# Substitutions in a minibinder against a Streptomyces LuxR-family regulator

The target is a LuxR-family regulatory protein from Streptomyces.

Target sequence, possibly a single domain: MTAQLLTPAQVRVIAGYARGRRTHEIAADAHVTISAVRAHVDRAIARAGLKSHRQAALVDHAYARGYLAGLQPEPRPPASVAGRQLQVLRFLAEGLTAEEIAAQLGLKPSTVIEHCTRLYATLGARHRAHAVALGWQAGLLGPAPKSVGRR

Starting binder sequence: MSDVEKALDALYYIQDFIDEQDWLTKKEKIELVLLAVDILIKLFPGSKEAKEIKKKLIEAKKDYVKKQ

Folding the sequences together gives this model.
């Protein structure tokens, strides 16, 4: 509950994941060690109050809190993501592993992996954190609606 | 960068690569990283960081074994 503001260095690292960069690529671009990038991720997780799969959940958190408002959407054709693939995308944004998603949906982990593969192909994503970013950019993800005595 | 720091950076590369393999279970990921960290500890027995990584992985592994 006590989420703190992300630092500019943390936001830069998260923006790298939002573009489909991997940790070693972010490290190379910033001329720092992989260990240094991982330290930024660890601190960002702590400041965001997150406890699950870091990169995807961090990207989701950063979009939801407006940290990535200046990150231009990638030019992509409109994506049609619905049904099981959209459910999987939402769980990826929550930071769940394929095993955890499989348990939530009553599926085999291999079936969830197939859905992830097809989801990534549909979105043009390089990995799950990138899929979450592209989901936000395509309007498939967004902030939860406010509910104050109305439904 | 010292040799131990380079080796730790390589371990972190391997750990991130393993984590990205959606077809591996969390148990399998822990076991694979343990193999790599054991090599590191053998090469750098004074590395407190490598030993701490191993300790965390063993605790995570115990949680999965007990649930099975």
């Amino acid at each position: 509950m006590t989420a703190q503001l992300l630092t500019p260095a943390q936001v830069r690292v998260i923006a790298g994941y939002a573009r489909g960069r991997r940790t070693h690529e972010i490290a190379a671009d910033a001329h720092v060690t992989i260990s240094a990038v991982r330290a930024h991720v660890d601190r960002a997780i702590a400041r965001a109050g997150l406890k699950s799969h870091r990169q995807a959940a961090l990207v989701d958190h950063a979009y939801a809190r407006g940290y990535l408002a200046g990150l231009q959407p990638e030019p992509r054709p409109p994506a049609s993501v619905a049904g099981r693939q959209l459910q999987v995308l939402r769980f990826l944004a929550e930071g769940l592993t394929a095993e955890e998603i499989a348990a939530q949906l009553g599926l085999k982990p291999s079936t969830v992996i197939e859905h992830c593969t097809r989801l990534y192909a549909t979105l043009g994503a390089r990995h799950r954190a990138h899929a979450v970013a592209l989901g936000w950019q395509a309007g498939l993800l967004g902030p939860a609606p406010k509910s104050v005595g109305r439904r | 960068m010292s040799d131990v720091e380079k080796a730790l950076d390589a371990l972190y590369y391997i750990q991130d690569f393993i984590d990205e393999q959606d077809w591996l279970t969390k148990k399998e990921k822990i076991e694979l990283v343990l193999l790599a960290v054991d090599i590191l500890i053998k090469l750098f027995p004074g590395s407190k960081e490598a030993k701490e990584i191993k300790k965390k992985l063993i605790e995570a592994k115990k949680d999965y074994v007990k649930k099975q």

Every structure, and the effect of every sequence change, is computed rather than measured.

## Trial 1: E5Q+Y12D

How would you characterise the outcome of E5Q+Y12D? Predicted binding is impaired, so the starting design remains the parent, the best so far. Binder Tyr12, on helix 1, rests against target Ile34, Ser35 and Arg38, while binder Glu5 has no lasting partner. The variant cannot be placed reliably on the target, but a short, charged aspartate is plausibly a poor replacement for the ring.

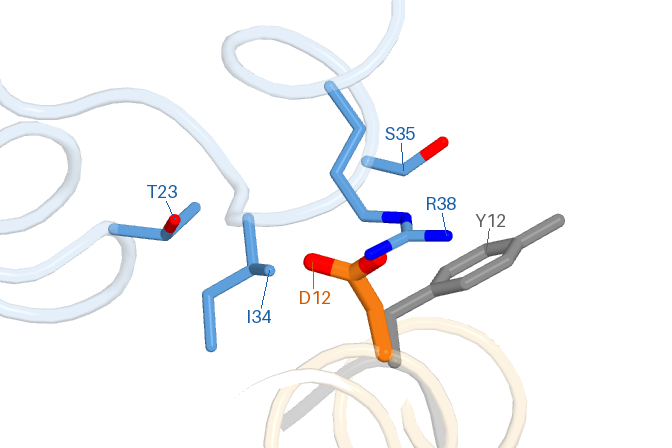
Y12D laid onto the parent's pose, with the old side chain gray, the new one orange, and target Thr23, Ile34, Ser35 and Arg38 blue. Each close-up shows one of several predicted models, with close polar atoms joined by dashes; the description keeps to bonds found in a majority of the models.

## Trial 2: Y13R+Q15F

Would Y13R+Q15F disrupt binding to the target? Yes, modelled binding suffers, and the parent stays. Binder Tyr13 lies against target His24 and Ile34, and binder Gln15 hydrogen-bonds to target Arg38. No dependable arrangement emerges for the variant. Either substitution could be responsible: arginine brings charge to a partly nonpolar patch, and phenylalanine cannot supply glutamine's hydrogen bond.

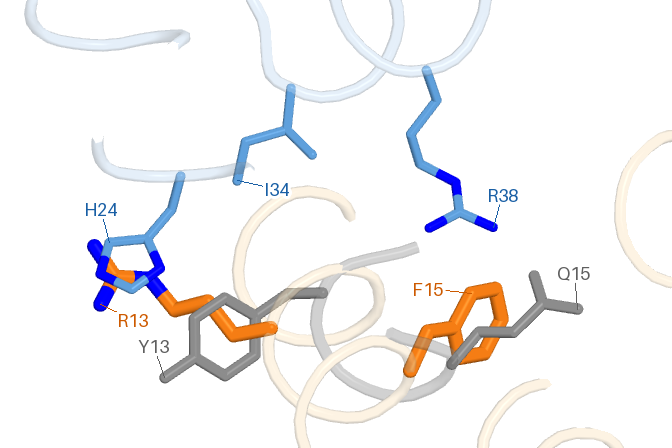
Y13R+Q15F beside target His24, Ile34 and Arg38.

## Trial 3: D9N+D16T

Do you think D9N+D16T leaves the target bound more firmly than the parent does? No, less firmly in the prediction, and the pair is dropped. Binder Asp9 hydrogen-bonds to the backbone of target Ile34 and Ser35. Binder Asp16 hydrogen-bonds to target Thr23 and forms a salt bridge with target Arg38. The variant's placement is uncertain, but neutralising these helix 1 acids probably costs useful attraction.

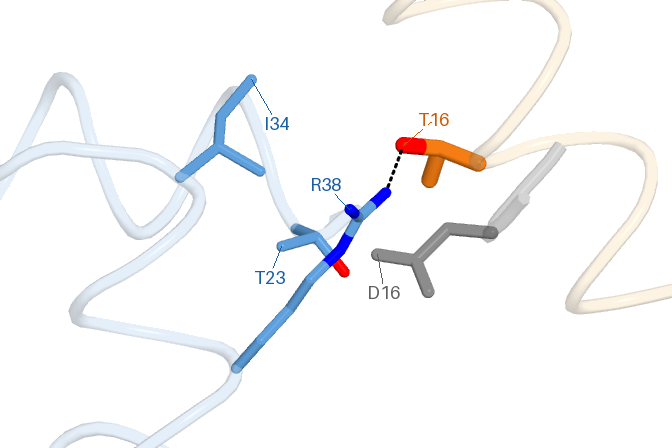
D16T beside target Thr23, Ile34 and Arg38.

## Trial 4: Q15E+K26N

Does Q15E+K26N weaken the interaction? No, the predicted interaction tightens greatly, and this variant becomes the parent. At binder position 15, a hydrogen bond to target Arg38 becomes a salt bridge, adding charge attraction with almost no change of shape.

On helix 2, binder Asn26 keeps lysine's backbone hydrogen bond to target Glu99 and adds side-chain bonds to target Thr97, Glu99 and Glu100. Binder Asp22 also settles against target Ala98. Both substitutions look useful, and this trial cannot divide the credit.

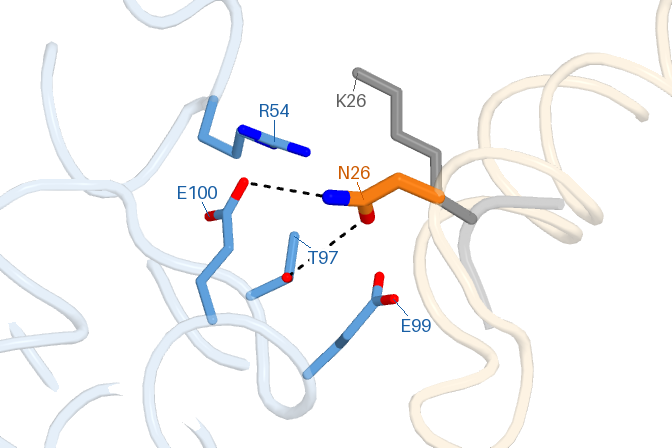
K26N beside target Arg54, Thr97, Glu99 and Glu100.

## Trial 5: E15Q+E20R

What binding outcome would you expect from E15Q+E20R? Predicted binding is severely impaired, so neither is kept. Binder Glu15 and Glu20 form salt bridges with target Arg38 and Arg22, respectively. The variant has no trustworthy bound structure, but removing one negative charge and reversing the other probably suits this arginine-rich surface badly.

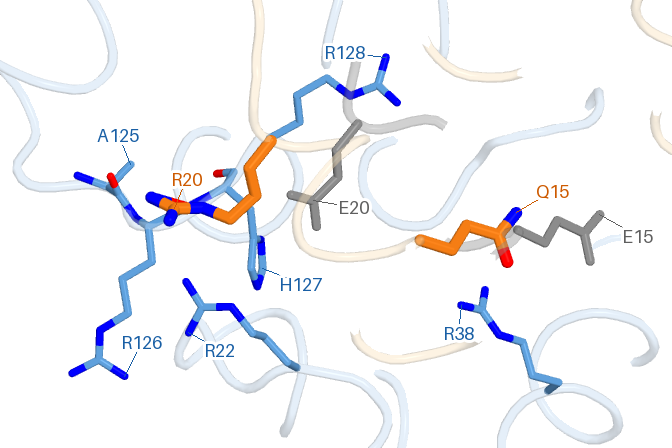
E15Q+E20R with target Arg22, Arg38, His127 and Arg128.

## Trial 6: N26K+L34K

Would N26K+L34K disrupt binding? No, it enhances predicted binding and gives us a new parent. Restoring binder Lys26 gives up asparagine's side-chain hydrogen bonds, leaving the backbone bond to target Glu99. Binder position 34, on helix 2, makes no persistent contact as either leucine or lysine.

Elsewhere, binder Asp9 gains a hydrogen bond to target Ser35, while binder Asp19 loses its salt bridge to target Arg128. These contacts do not readily explain the gain, but Asn26 is evidently dispensable here.

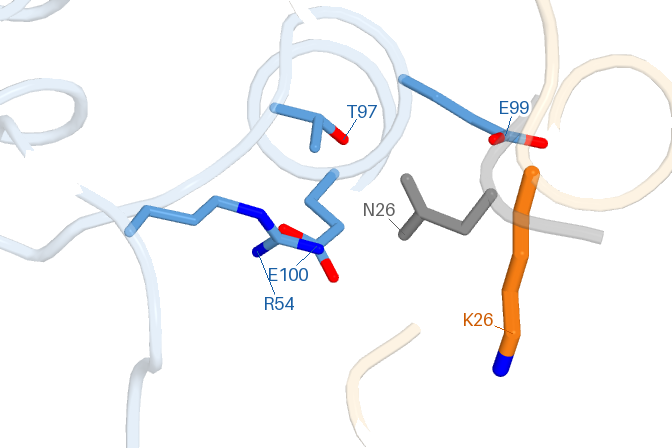
N26K beside target Arg54, Thr97, Glu99 and Glu100.

## Trial 7: D22W+Q68Y

Is the target held more firmly after D22W+Q68Y? No, the computed hold is far weaker, and the parent stands. In the binder's loop, Trp22 spreads over target Ile113, Cys116, Thr117 and Tyr120, but gives up aspartate's salt bridge to target Arg128. Binder Tyr68 leans on and hydrogen-bonds to target Arg54, which glutamine only grazes. The added contact may simply fail to repay the lost charge pair.

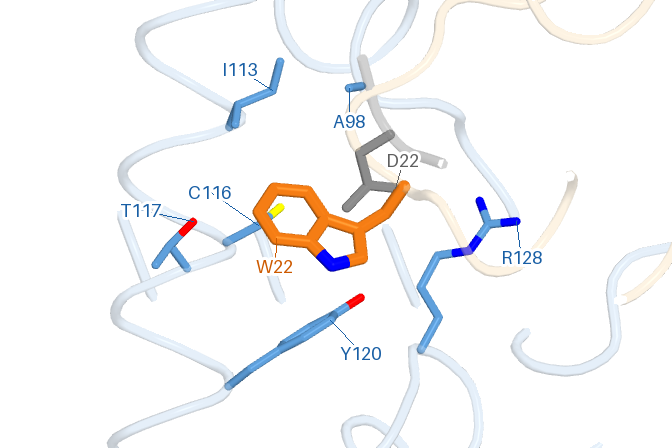
D22W among target Ile113, Cys116, Thr117, Tyr120 and Arg128.

## Trial 8: E5Q+K67H

Does E5Q+K67H weaken the interaction? No, the modelled interaction is essentially unaffected, and we keep the parent. Binder Gln5 picks up contacts with target Thr33 and Ser35. On helix 3, binder His67 stays against target His53 but loses both lysine's salt bridge to target Asp42 and its like-charge approach to target Arg38, effects that may cancel. Tolerance of E5Q here points towards Y12D as the trouble in trial 1.

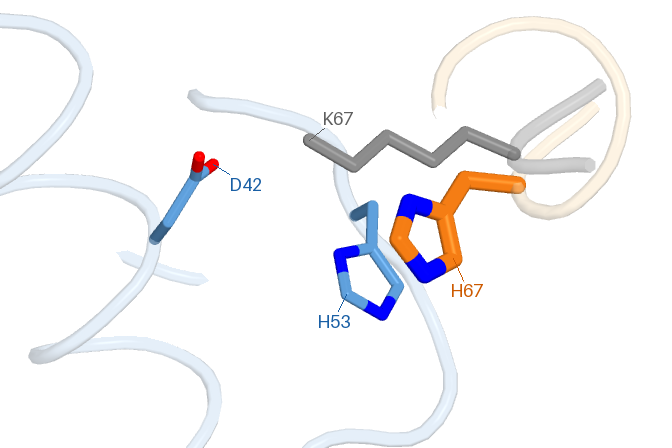
K67H beside target Asp42 and His53.

## Trial 9: D22E+K67F

How would you describe the effect of D22E+K67F? Computed binding is impaired, and the pair is set aside. Binder Glu22 keeps the salt bridge to target Arg128 and trades contact with target Ile113 for a hydrogen bond to Tyr120. Binder Phe67 retains only target His53. The longer acid may shift the loop, since binder Asp19 loses its backbone bond to target Arg128, but neither substitution is isolated.

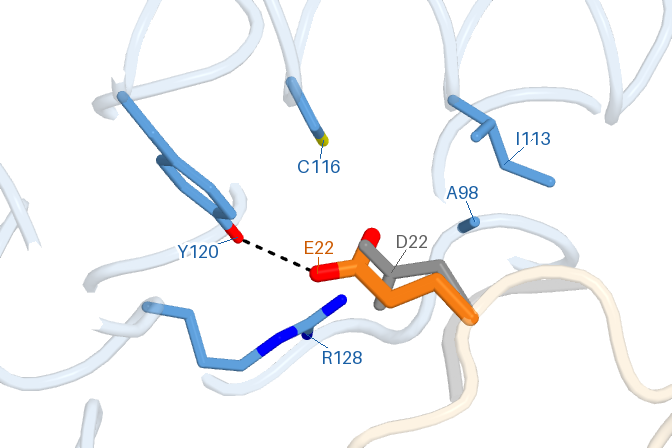
D22E among target Ile113, Tyr120 and Arg128.

## Trial 10: D9G+D19Y

Would D9G+D19Y disrupt binding? Yes, predicted binding is badly disrupted, so the parent continues. The variant finds no convincing position on the target. Glycine removes the binder carboxylate that holds the backbone of target Ile34 and Ser35, and may loosen helix 1. Binder Asp19 meets target Arg128 through its backbone, a bond tyrosine could in principle keep, though its bulk might interfere.

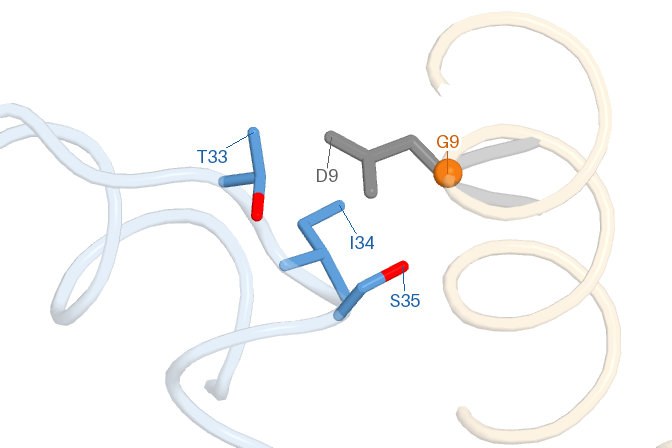
D9G laid onto the parent's pose beside target Thr33, Ile34 and Ser35.

## Trial 11: Y12L+K67N

Would you say Y12L+K67N leaves the target bound more firmly? No, about as firmly in the prediction, and the parent is retained. Binder Leu12 covers target Ile34, Ser35 and Arg38 as tyrosine does, suggesting that nonpolar bulk matters more here than an aromatic ring. Binder Asn67 gives up the salt bridge to target Asp42 but hydrogen-bonds to target His53.

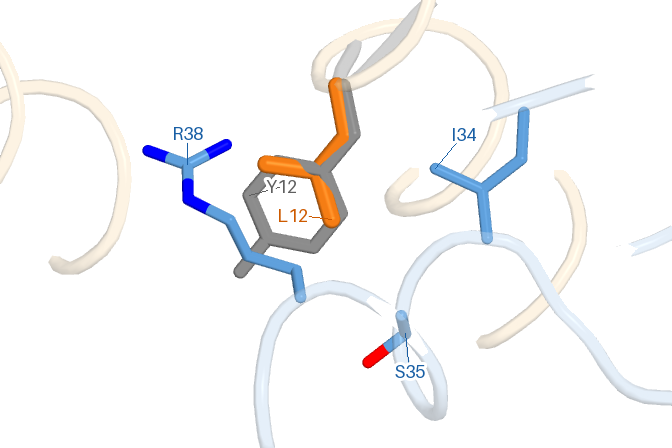
Y12L beside target Ile34, Ser35 and Arg38.

## Trial 12: E15Q+Q68R

Does E15Q+Q68R weaken the interaction? Yes, it sharply weakens the predicted interaction and is discarded. Binder position 15 falls back from a salt bridge to a hydrogen bond with target Arg38, and binder Asp9 and Asp19 each lose hydrogen bonding. Binder Arg68 loses glutamine's faint contact with target Arg54 and could be repelled by it. Still, alongside trials 4 and 5, this suggests that the charge on binder Glu15 matters.

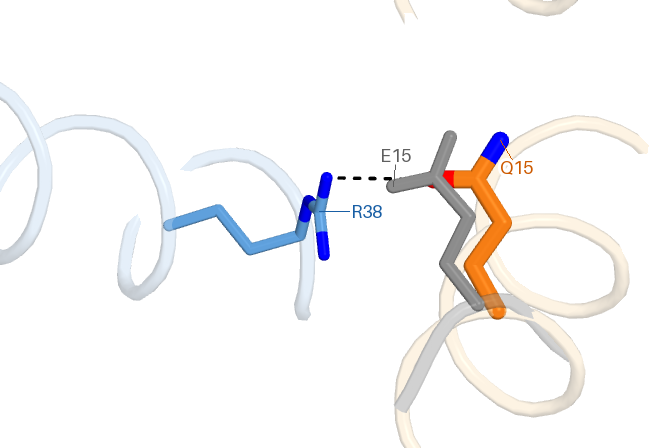
E15Q beside target Arg38.

## Trial 13: D22L+W23I

What does D22L+W23I do to binding? Modelled binding is greatly impaired, and the parent stays. Binder Leu22 nestles against target Ile113 and Cys116 but cannot pair with target Arg128. Binder position 23 only brushes target Ile113 before and after. Further away, binder Asp16 loses its salt bridge to target Arg38. As in trial 7, nonpolar contact seems a poor exchange for the loop's charge, though removing binder Trp23 could also unsettle the fold.

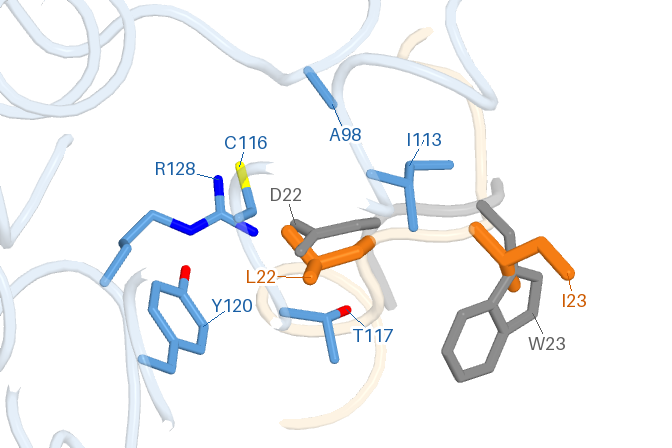
D22L+W23I near target Ile113, Cys116, Tyr120 and Arg128.

## Trial 14: D9P+E20Q

Would D9P+E20Q disrupt binding? Yes, severe disruption is predicted, and neither substitution goes forward. With no reliable bound arrangement, we must reason from the parent. Proline removes the binder's hydrogen bonds to target Ile34 and Ser35 and may distort helix 1, while glutamine cannot maintain the salt bridge to target Arg22.

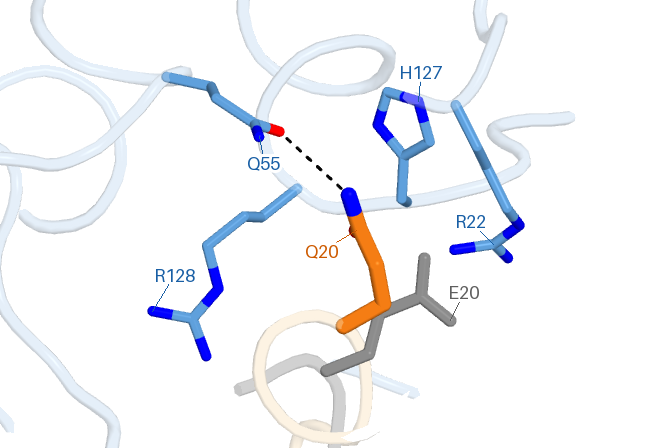
E20Q among target Arg22, Gln55, His127 and Arg128.

## Trial 15: D9A+D22T

Might D9A+D22T hold the target more firmly than the parent does? No, the expected hold is much looser, so the pair is dropped. Binder Ala9 merely grazes target Ile34, and binder Thr22 skims target Arg128 without a salt bridge. Binder Asp16 also loses its pairing with target Arg38. Alanine suits helices, so missing carboxylates are a likelier explanation than a broken helix.

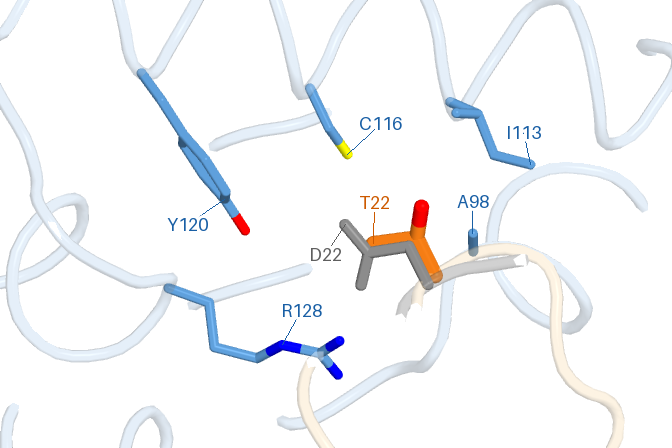
D22T among target Ala98, Ile113 and Arg128.

## Trial 16: T25S+D38K

Does T25S+D38K weaken the interaction? No, the computed interaction is about the same, and the parent remains. Binder loop position 25 lightly touches target Glu99 as either threonine or serine. Binder position 38, on helix 2, has no regular partner on the target, which probably explains why even a charge reversal is tolerated.

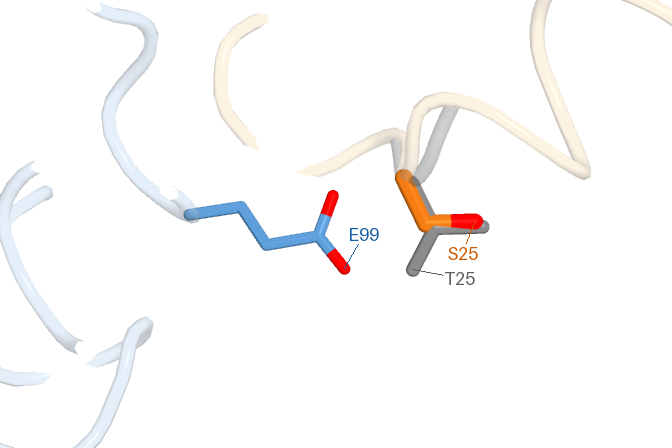
T25S beside target Glu99.

## Trial 17: D9E+K29R

How would you characterise the outcome of D9E+K29R? Predicted binding improves, and this variant becomes the parent. Binder Glu9 preserves aspartate's contacts with target Thr33, Ile34 and Ser35, including the bonds to their backbone at the latter two. Binder Arg29 lies near target Arg54, whereas lysine lies near target Arg128, so a like-charge pairing persists.

Binder Asp22 gains a hydrogen bond to target Tyr120, and binder Gln68 gains one to target Arg54. A subtly better overall fit may explain the gain, but neither substitution can claim it alone.

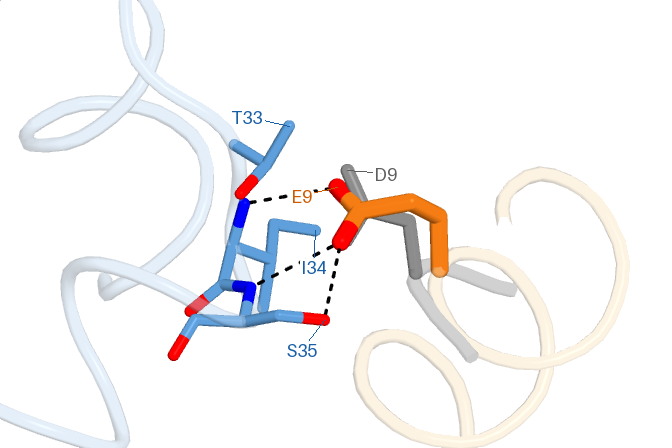
D9E beside target Thr33, Ile34 and Ser35.

## Trial 18: E9W+Y13E

Would E9W+Y13E disrupt binding? Yes, modelled binding falls steeply, and we keep the parent. The variant's position is unresolved. Tryptophan cannot accept hydrogen bonds from the target backbone as binder Glu9 does, and glutamate puts charge where binder Tyr13 covers target His24 and Ile34. The acid and the aromatic ring apparently cannot trade places.

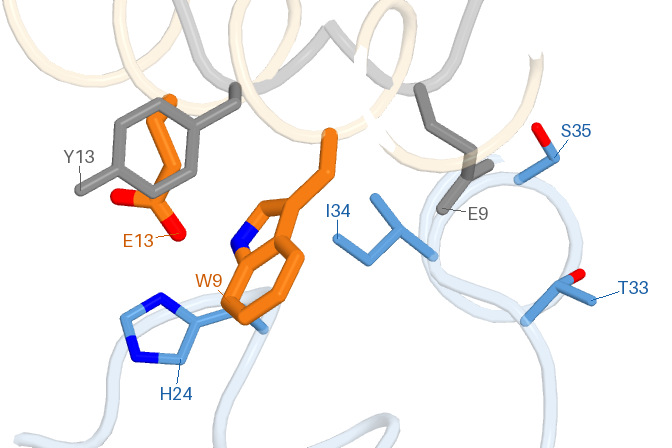
E9W+Y13E beside target His24, Thr33, Ile34 and Ser35.

## Trial 19: Y13M+K67Q

Do you expect Y13M+K67Q to leave the target bound more firmly? No, far less firmly by prediction, so the parent stands. Binder Met13 still meets target His24 and Ile34. Binder Gln67 keeps target His53 but loses the salt bridge to target Asp42, and binder Gln68 loses its bond to target Arg54. Since histidine and asparagine are tolerated at binder position 67, suspicion falls on the loss of tyrosine's flat ring, although the contacts do not settle this.

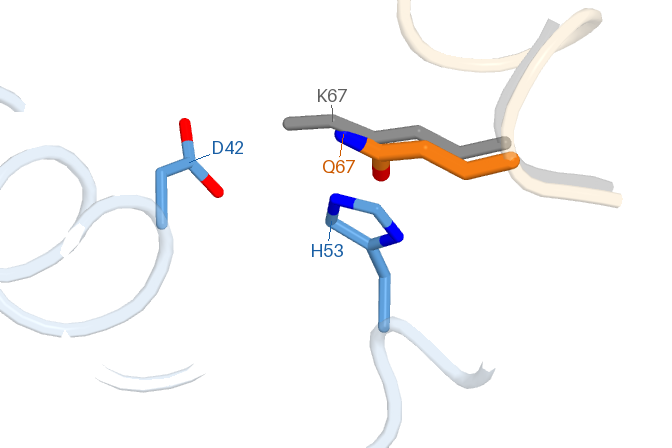
K67Q beside target Asp42 and His53.

## The resulting design: D9E+Q15E+K29R+L34K

The best design overall comes from trial 17. It has a confidently modelled interface and is predicted to bind far better than the starting design.

Final sequence: MSDVEKALEALYYIEDFIDEQDWLTKKERIELVKLAVDILIKLFPGSKEAKEIKKKLIEAKKDYVKKQ

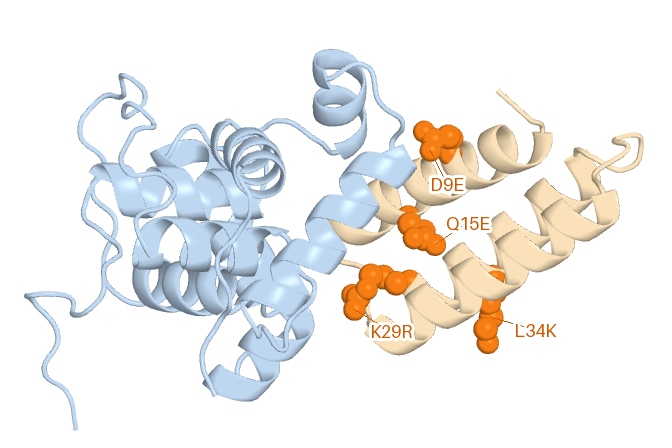
The whole final complex, with the target pale blue, the binder pale orange and the side chains of D9E+Q15E+K29R+L34K as orange spheres.

So what does this target want from a binder? The predictions favor an acidic face along helix 1 and the following loop. Binder Glu15 and Asp16 pair with target Arg38, binder Glu20 with target Arg22, and binder Asp22 with target Arg128. At binder position 9 they favor a carboxylate, either aspartate or glutamate, to meet the backbone of target Ile34 and Ser35.

Among these acids, the predictions favor nonpolar bulk over target Ile34: tyrosine or leucine at binder position 12, and tyrosine at 13. Binder positions 5, 25, 38 and 67 appear more forgiving, while binder Arg29 and Lys34 accompany gains without a clear role of their own.

The predictions argue against neutralising or reversing the interface acids, putting charge at binder positions 12 or 13, and trading the salt bridge of binder Asp22 for more nonpolar contact. Because every trial changes a pair of residues, each of these preferences remains an inference.